Residue replacements in a minibinder against a hemerythrin-like domain-containing protein

The target is a hemerythrin-like domain-containing protein.

Target sequence: MDRNPLQGSVVPFAQRWHVIQEIDLIRLVQEHRRRLALCGQAEAMADALPDRPDASTMTLFLHALDTLVERGEQADGVYLEAMLSNGRADPLTDTLLDHVRHRHGADAAAARELVAAFAEADAFAAPETLGHMLRSFFNGCRRAVDFEQLAIIALAGHRLTPEARGLLVDALAGALYD

Starting binder sequence: DRLRYYLRLLQRRYLDFIADGPSNPESRERLRKAIRAFREFARDSDGSDDPEIAFILELADFMESVIDR

A model of the two together, with the target as the first chain:
Amino acid sequence: MDRNPLQGSVVPFAQRWHVIQEIDLIRLVQEHRRRLALCGQAEAMADALPDRPDASTMTLFLHALDTLVERGEQADGVYLEAMLSNGRADPLTDTLLDHVRHRHGADAAAARELVAAFAEADAFAAPETLGHMLRSFFNGCRRAVDFEQLAIIALAGHRLTPEARGLLVDALAGALYD
Amino acid sequence: DRLRYYLRLLQRRYLDFIADGPSNPESRERLRKAIRAFREFARDSDGSDDPEIAFILELADFMESVIDR
């Protein structure tokens, strides 16, 4: 009556949610791509100084900076915490997340300063100052993205599916063209 | 930016190590070399007081512990 050959093959349920799938990474990688695209725009603008960009290029750049200011307080920290956390307090992870939040705040502050600088009628009168601000901004943002990706790879790399790993490898390959 | 170079090097070497498996001696040794190279860079930069270098050293220690398993 009680012949069930499947009783001995139960896989522990808790082991499955340590796996990071591509879908879990998509929003974070998309946000990183947006930040890197903005960095490319800032770098091109710095390289062109003292030449002014055309009005449509300037409008798109300022909009991207405003978006970073609005999103930098909310998005990346939540995605990183969800990905790195496994339901347990971990001092290294907690300290890393605090560092990331601080860096996002600094990047948002730098973006806000850029928006204010470009609002001045004589913004391009001091191209060395503007160039320094642009380079400080995009160097900081690029480091933040690279640090966050290293944290994921180092702390959760063994939990990545092949597809999730491929998404990160593609992100690195895209940066090689920059 | 020398720090970005090491960040990206460590990322690439650890991803290759994970993909190749812990018994692959080539990717394991490349990762060990990258970790040593970063530690030397961090040592040469000890006057900078950049807190991010300390975090990357902790991450490197974690990656090395996985190699040694």

Nothing here is measured in the laboratory; the structures and the effects on binding are all computed predictions.

The first variant is I56T, in the binder's third helix, where Ile56 rests against the target's Phe147. Predicted binding is improved, and the replacement is kept. Thr56 only grazes the target's Phe147 and Leu150, while the binder's Pro51 reaches the target's His99. A smaller side chain may let this helix settle more comfortably.

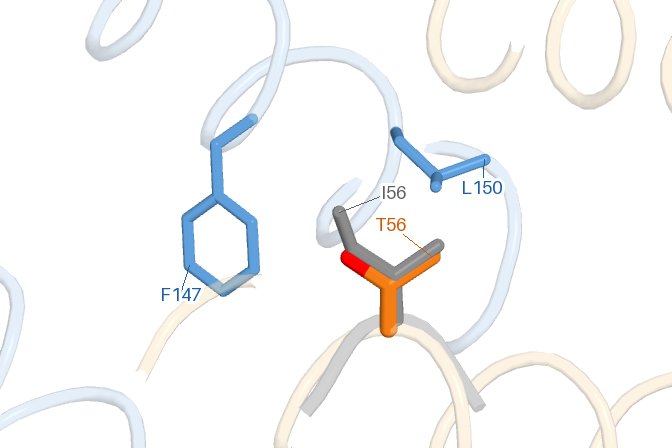
I56T, with the old side chain in gray, the new one in orange, and the target's Phe147 and Leu150 in blue. Dashes in these pictures mark polar contacts in a single prediction; the text counts only contacts that most of the models share.

Next comes R4Y/R69S. Arg4, in the binder's first helix, lies against the target's Arg142 and Arg143 and forms a salt bridge with Asp146, while the binder's terminal Arg69 has no lasting contact. This variant is a much poorer predicted binder and is dropped. Tyr4 hardly reaches the target, and the lost salt bridge seems a likelier cause than the change at the terminus.

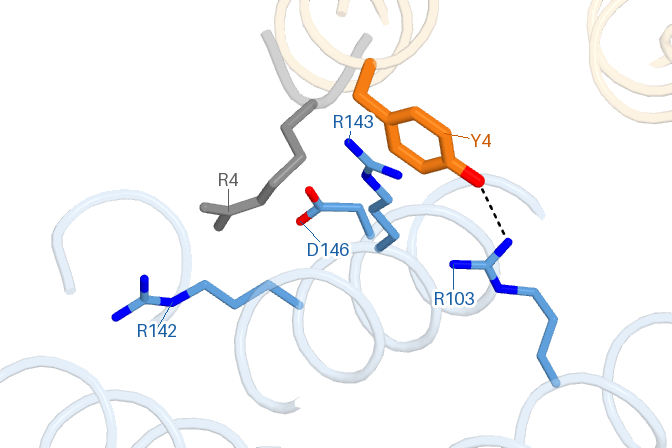
R4Y beside the target's Arg142, Arg143 and Asp146.

P51E/E58R/F62H changes the third helix, where Pro51 meets the target's His99, Glu58 its Leu92, and Phe62 its Ala154 and Leu155. The result is a better predicted binder, and all three replacements carry forward. Glu51 and Arg58 keep the same partners, while His62 adds contact with the target's Leu92 and a hydrogen bond to the backbone of Ala154. That bond could help anchor the helix, but the credit belongs to the set.

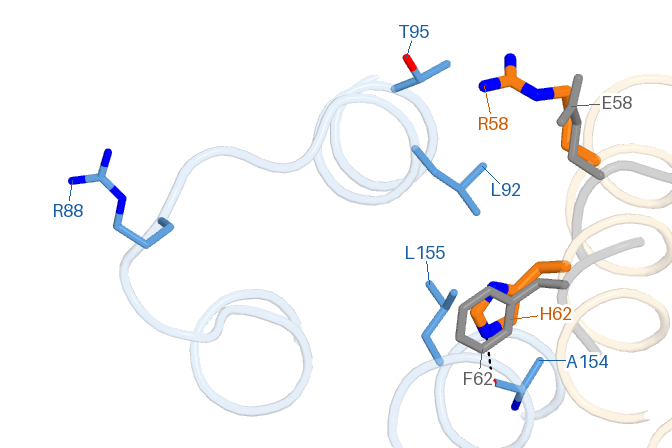
F62H and E58R near the target's Leu92, Ala154 and Leu155.

Q11F replaces a first-helix glutamine that hydrogen-bonds to the backbone of the target's Asp146 and sits among Gln149, Leu150, Ile153 and Leu172. Predicted binding is greatly reduced, so glutamine stays. Phe11 keeps the packing partners and adds the target's Leu168, but loses the hydrogen bond. The rigid ring may be too bulky for this site, however hydrophobic its surroundings.

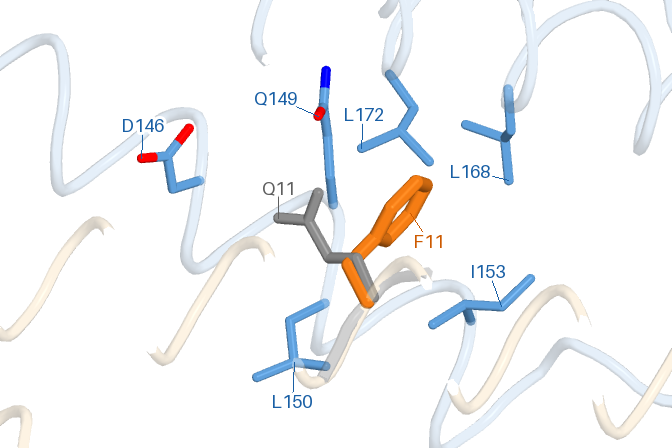
Q11F among the target's Gln149, Leu150, Ile153, Leu168 and Leu172.

In L7M/E52D, the old first-helix Leu7 touches the target's Asp146, and the old third-helix Glu52 hydrogen-bonds to the target's His99 and leans on Phe147. The pair improves predicted binding and joins the best design so far. Met7 stretches across the target's Arg143, Asp146, Phe147 and Leu150. Asp52 gives up its packing but retains the hydrogen bond and pairs with the target's Arg143. Flexible hydrophobic filling and a better-placed charge may both contribute.

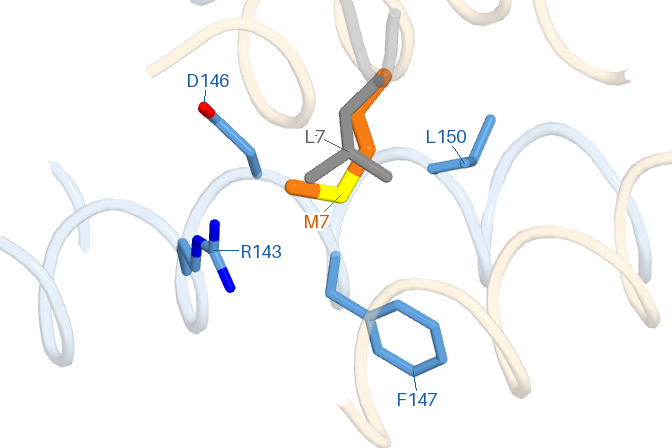
L7M against the target's Arg143, Asp146, Phe147 and Leu150.

R4K/Q11F/H62G involves both contacting helices: Arg4 and Gln11 engage the target's Asp146, and His62 bonds to its Ala154 backbone. Predicted binding is sharply reduced, and the variant is discarded. It cannot be placed reliably on the target, so there are no new contacts to read. Q11F is already costly alone, and glycine may add to the damage by loosening the third helix.

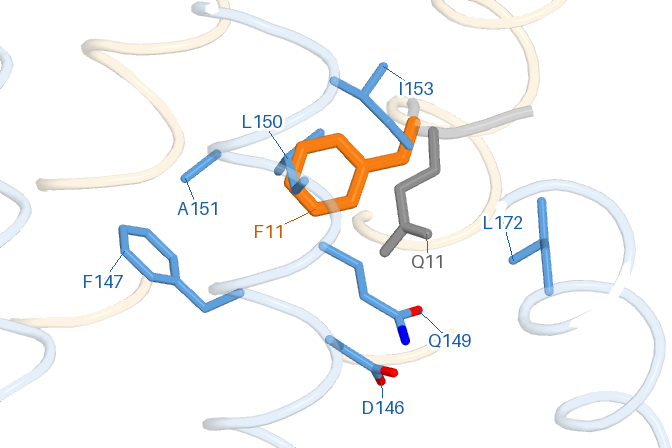
Q11F, with the variant laid onto the earlier design's pose, near the target's Asp146, Leu150 and Ile153.

Q11I puts a branched hydrophobic residue in place of the glutamine bonded to the target's Asp146 backbone. It is a poorer predicted binder than the best design so far and is not kept. Ile11 still meets the target's Gln149, Leu150, Ile153 and Leu172, but its side chain cannot hydrogen-bond. That loss, or awkward bulk close to the helix backbone, might explain the result.

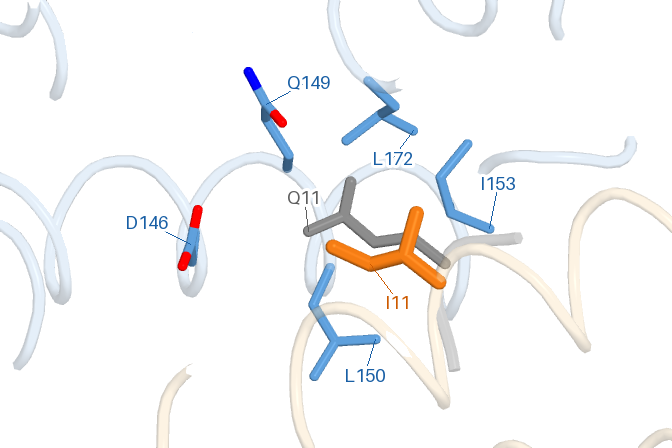
Q11I with the target's Asp146, Gln149, Leu150, Ile153 and Leu172.

R4D/D52A alters Arg4, the partner of the target's Asp146, and the binder's Asp52, which engages the target's His99 and Arg143. Predicted binding is strongly reduced, and neither replacement stays. Asp4 pairs with the target's Arg143 but brings a negative charge close to Asp146, and Ala52 makes no polar contacts. Both the repulsion and the lost bonds are plausible causes.

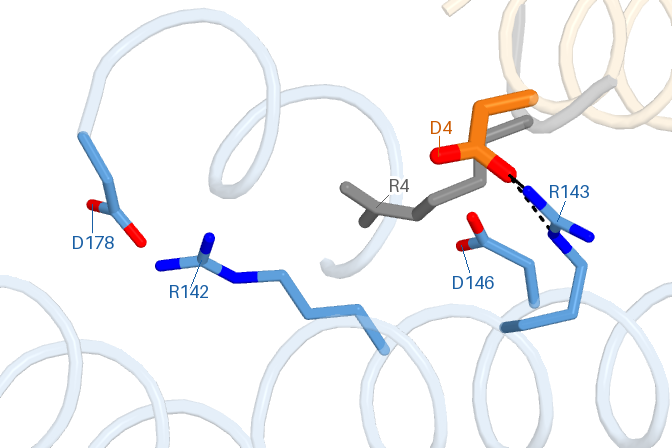
R4D near the target's Arg142, Arg143 and Asp146.

With I18L/E51P/F55L, the starting points are Ile18 in the first helix, against the target's Gly157 and Arg165; Glu51, now just brushing its His99 and His102; and Phe55 in the third helix, among its Thr95, Leu96, His99 and Phe147. Predicted binding is essentially unchanged, and the set is not adopted. Leu18 keeps the target's Gly157, Pro51 rests on its His99, and Leu55 loses only its Thr95. Leucine apparently covers enough of the patch that the ring occupies.

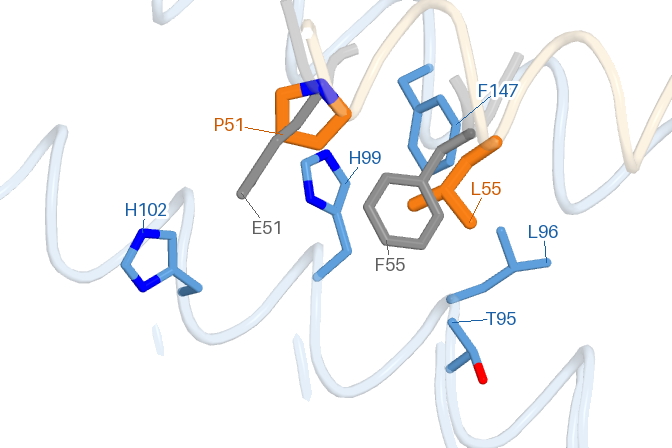
F55L and E51P beside the target's Leu96, His99, His102 and Phe147.

Q11A/R32L trims the glutamine that bonds to the target's Asp146 and replaces a second-helix arginine with no persistent target contact. Predicted binding stays about level, and the best design so far stands. Ala11 touches just the target's Leu150 and Leu172. The hydrogen bond therefore looks dispensable, which suggests that phenylalanine and isoleucine suffer mainly from their size or shape.

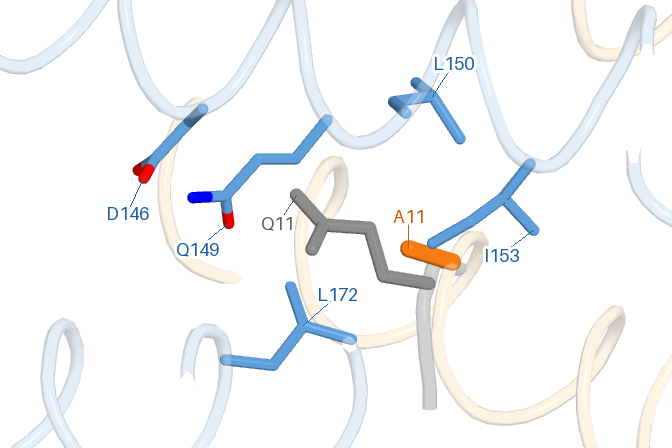
Q11A facing the target's Asp146, Leu150 and Leu172.

F55L now appears alone, replacing the ring that lies among the target's Thr95, Leu96, His99 and Phe147. The variant is neither a clearly better nor a clearly poorer predicted binder, and Phe55 remains. Leu55 holds the target's Leu96, His99 and Phe147, so hydrophobic contact seems sufficient here without an aromatic ring.

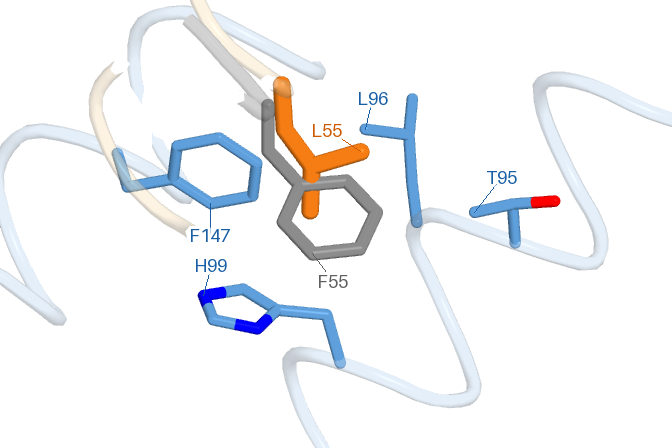
F55L among the target's Thr95, Leu96, His99 and Phe147.

L10A/E51V/R58E changes first-helix Leu10, which touches the target's Leu150, along with Glu51 near its His99 and Arg58 against its Leu92. Predicted binding is reduced, and the variant is set aside. Ala10 no longer reaches the target, whereas Val51 still skims the target's His99 and Glu58 keeps its Leu92. Lost hydrophobic contact or the altered charges on the third helix could be responsible.

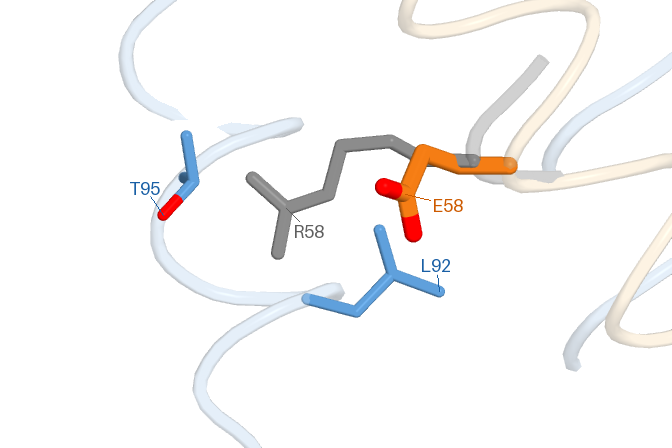
R58E next to the target's Leu92 and Thr95.

R8L/R12M/D50Q exchanges charged residues for neutral ones. In the first helix, Arg8 forms a salt bridge with the target's Asp146 and bonds to its Ala175 backbone, and Arg12 touches its Leu172; in a binder loop, Asp50 pairs with the target's Arg143. The outcome is a far poorer predicted binder, which is dropped. Leu8 reaches the target's Ala175 and Leu176, Met12 makes only glancing contact, and Gln50 has no stable partner. The new hydrophobic contact probably cannot repay the lost salt bridges.

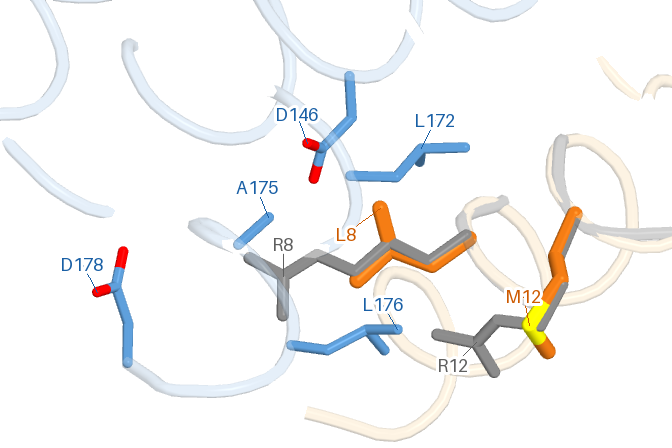
R8L and R12M near the target's Asp146, Leu172, Ala175 and Leu176.

In L10E/F55Y/T56W, the old Leu10 lies on the target's Leu150, Phe55 spans its Leu96 and Phe147 patch, and Thr56 lightly meets its Phe147 and Leu150. Predicted binding is reduced by a wide margin, and nothing carries forward. Glu10 largely loses contact, Tyr55 keeps the same neighbours, and Trp56 presses on the target's Phe147 and Leu150. The binder's Met7 loses the target's Arg143 and Phe147, hinting that tryptophan crowds it, although new polar groups beside hydrophobic surface may also hurt.

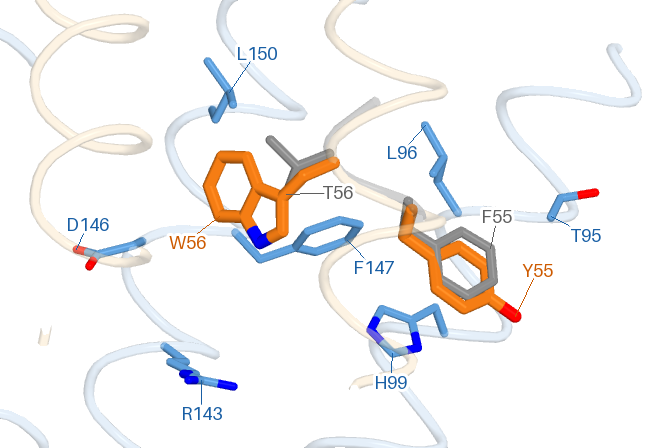
F55Y and T56W with the target's Leu96, His99, Phe147 and Leu150.

R4D/R8Y replaces the binder arginines that pair with the target's Asp146. This is a much poorer predicted binder, and both arginines are retained. Asp4 sets like charge beside the target's Asp146, Tyr8 lies against its Leu172 and Leu176, and the Gln11 hydrogen bond shifts to its Leu150 backbone. Leaving the target's aspartate with an acidic neighbour in place of basic partners is the likely problem.

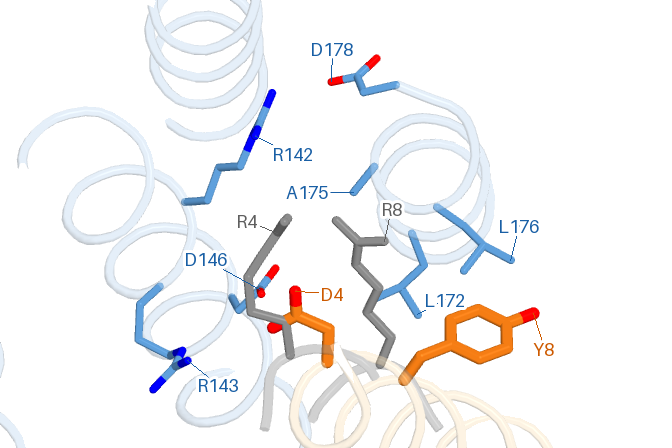
R8Y and R4D around the target's Arg143, Asp146, Leu172 and Leu176.

R4D/R12M changes Arg4, at the target's Asp146, and Arg12, at its Leu172, while leaving the binder's Arg8 in place. Predicted binding is again greatly reduced, and the pair is rejected. Met12 touches the target's Leu172 and Leu176, and Asp4 bridges to its Arg143 but remains close to its Asp146. Every variant lacking Arg4 fares badly, which points to that arginine, although it is never replaced alone.

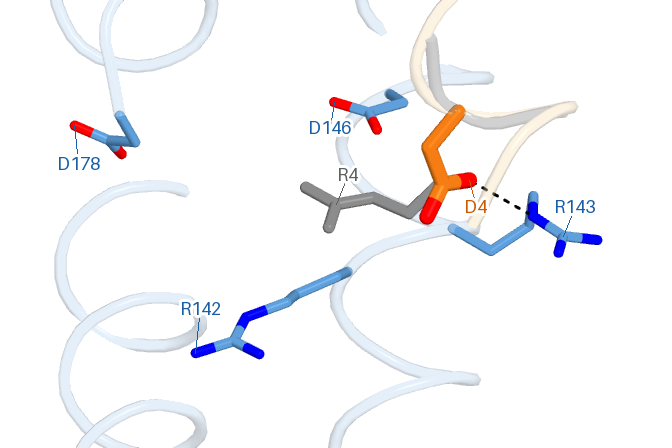
R4D alongside the target's Arg142, Arg143 and Asp146.

A19R/F55N/M63R acts on first-helix Ala19, which touches the target's Arg165, on Phe55 at its Leu96 and Phe147 patch, and on third-helix Met63 at its Ala154. Together they reduce predicted binding and are not kept. Arg19 has no settled contact, Asn55 stays in the patch and hydrogen-bonds to the target's His99, and Arg63 scarcely reaches its Ala154. The binder's His62 also loses its bond to the target backbone. Polar side chains may simply suit these positions less well than nonpolar ones.

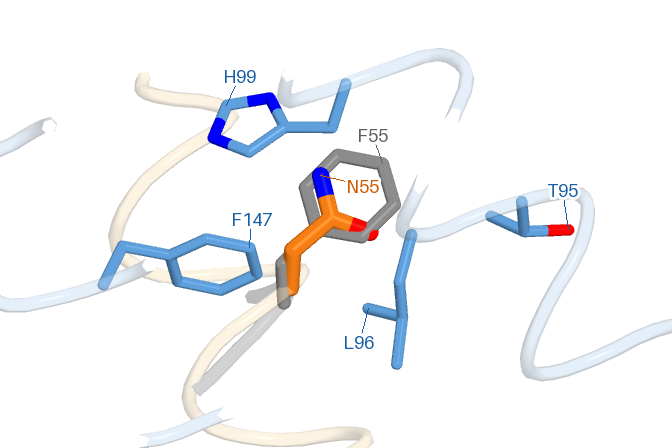
F55N among the target's Thr95, Leu96, His99 and Phe147.

Q11S/E51P/H62F replaces Gln11 and His62, which bond to the backbone of the target's Asp146 and Ala154 respectively, and Glu51 at the edge of its His99. Predicted binding is about the same, so the best design so far stays. Ser11 touches only the target's Leu172, Pro51 remains peripheral, and Phe62 covers the target's Leu92, Ala154 and Leu155. Neither hydrogen bond appears essential, though the replacements could offset one another.

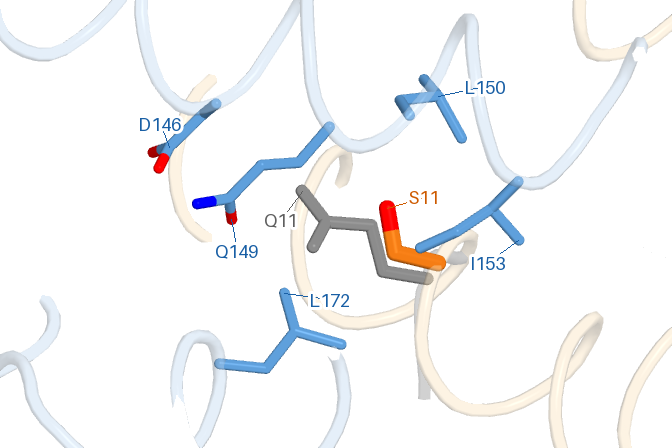
Q11S near the target's Asp146, Leu150 and Leu172.

The best design overall carries L7M/P51E/E52D/I56T/E58R/F62H. It is a far better predicted binder than the starting design, and its interface is modelled with confidence.

Final binder sequence: DRLRYYMRLLQRRYLDFIADGPSNPESRERLRKAIRAFREFARDSDGSDDEDIAFTLRLADHMESVIDR

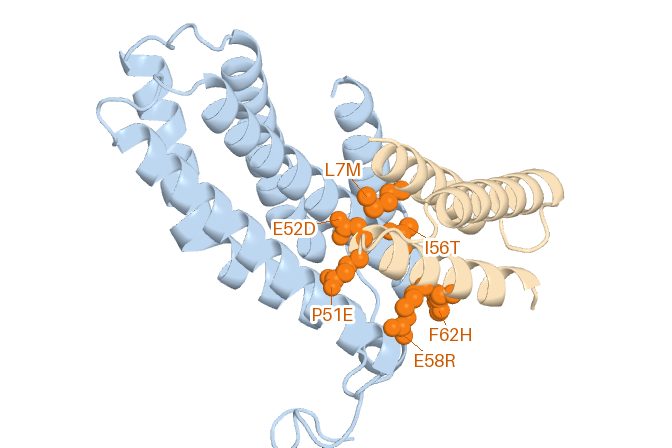
The whole final complex, with the target in pale blue, the binder in pale orange, and side chains that differ from the start as orange spheres.

The predictions favor a binder whose first and third helices combine charge pairing with hydrophobic contact. The binder's Arg4 and Arg8 should face the target's Asp146, while its acidic Asp1, Asp50 and Asp52 surround the target's Arg143, with Asp52 also bonding to the target's His99. Alongside them, the binder's Met7, Leu10, Tyr14, Leu15, Phe55, Leu59 and Met63 cover the target surface formed by Leu96, Phe147, Leu150, Ile153 and Ala154. Binder position 55 accepts phenylalanine or leucine, position 56 does best with the small threonine, and position 62 appears to take histidine or phenylalanine. Position 11 suits glutamine or something small.

The predictions argue against phenylalanine or isoleucine at binder position 11. With less certainty, because the replacements come in groups, they also disfavor losing Arg4 or Arg8, placing an acid beside the target's Asp146, putting a large ring at position 56, and trading the binder's hydrophobic contacts for polar or charged side chains.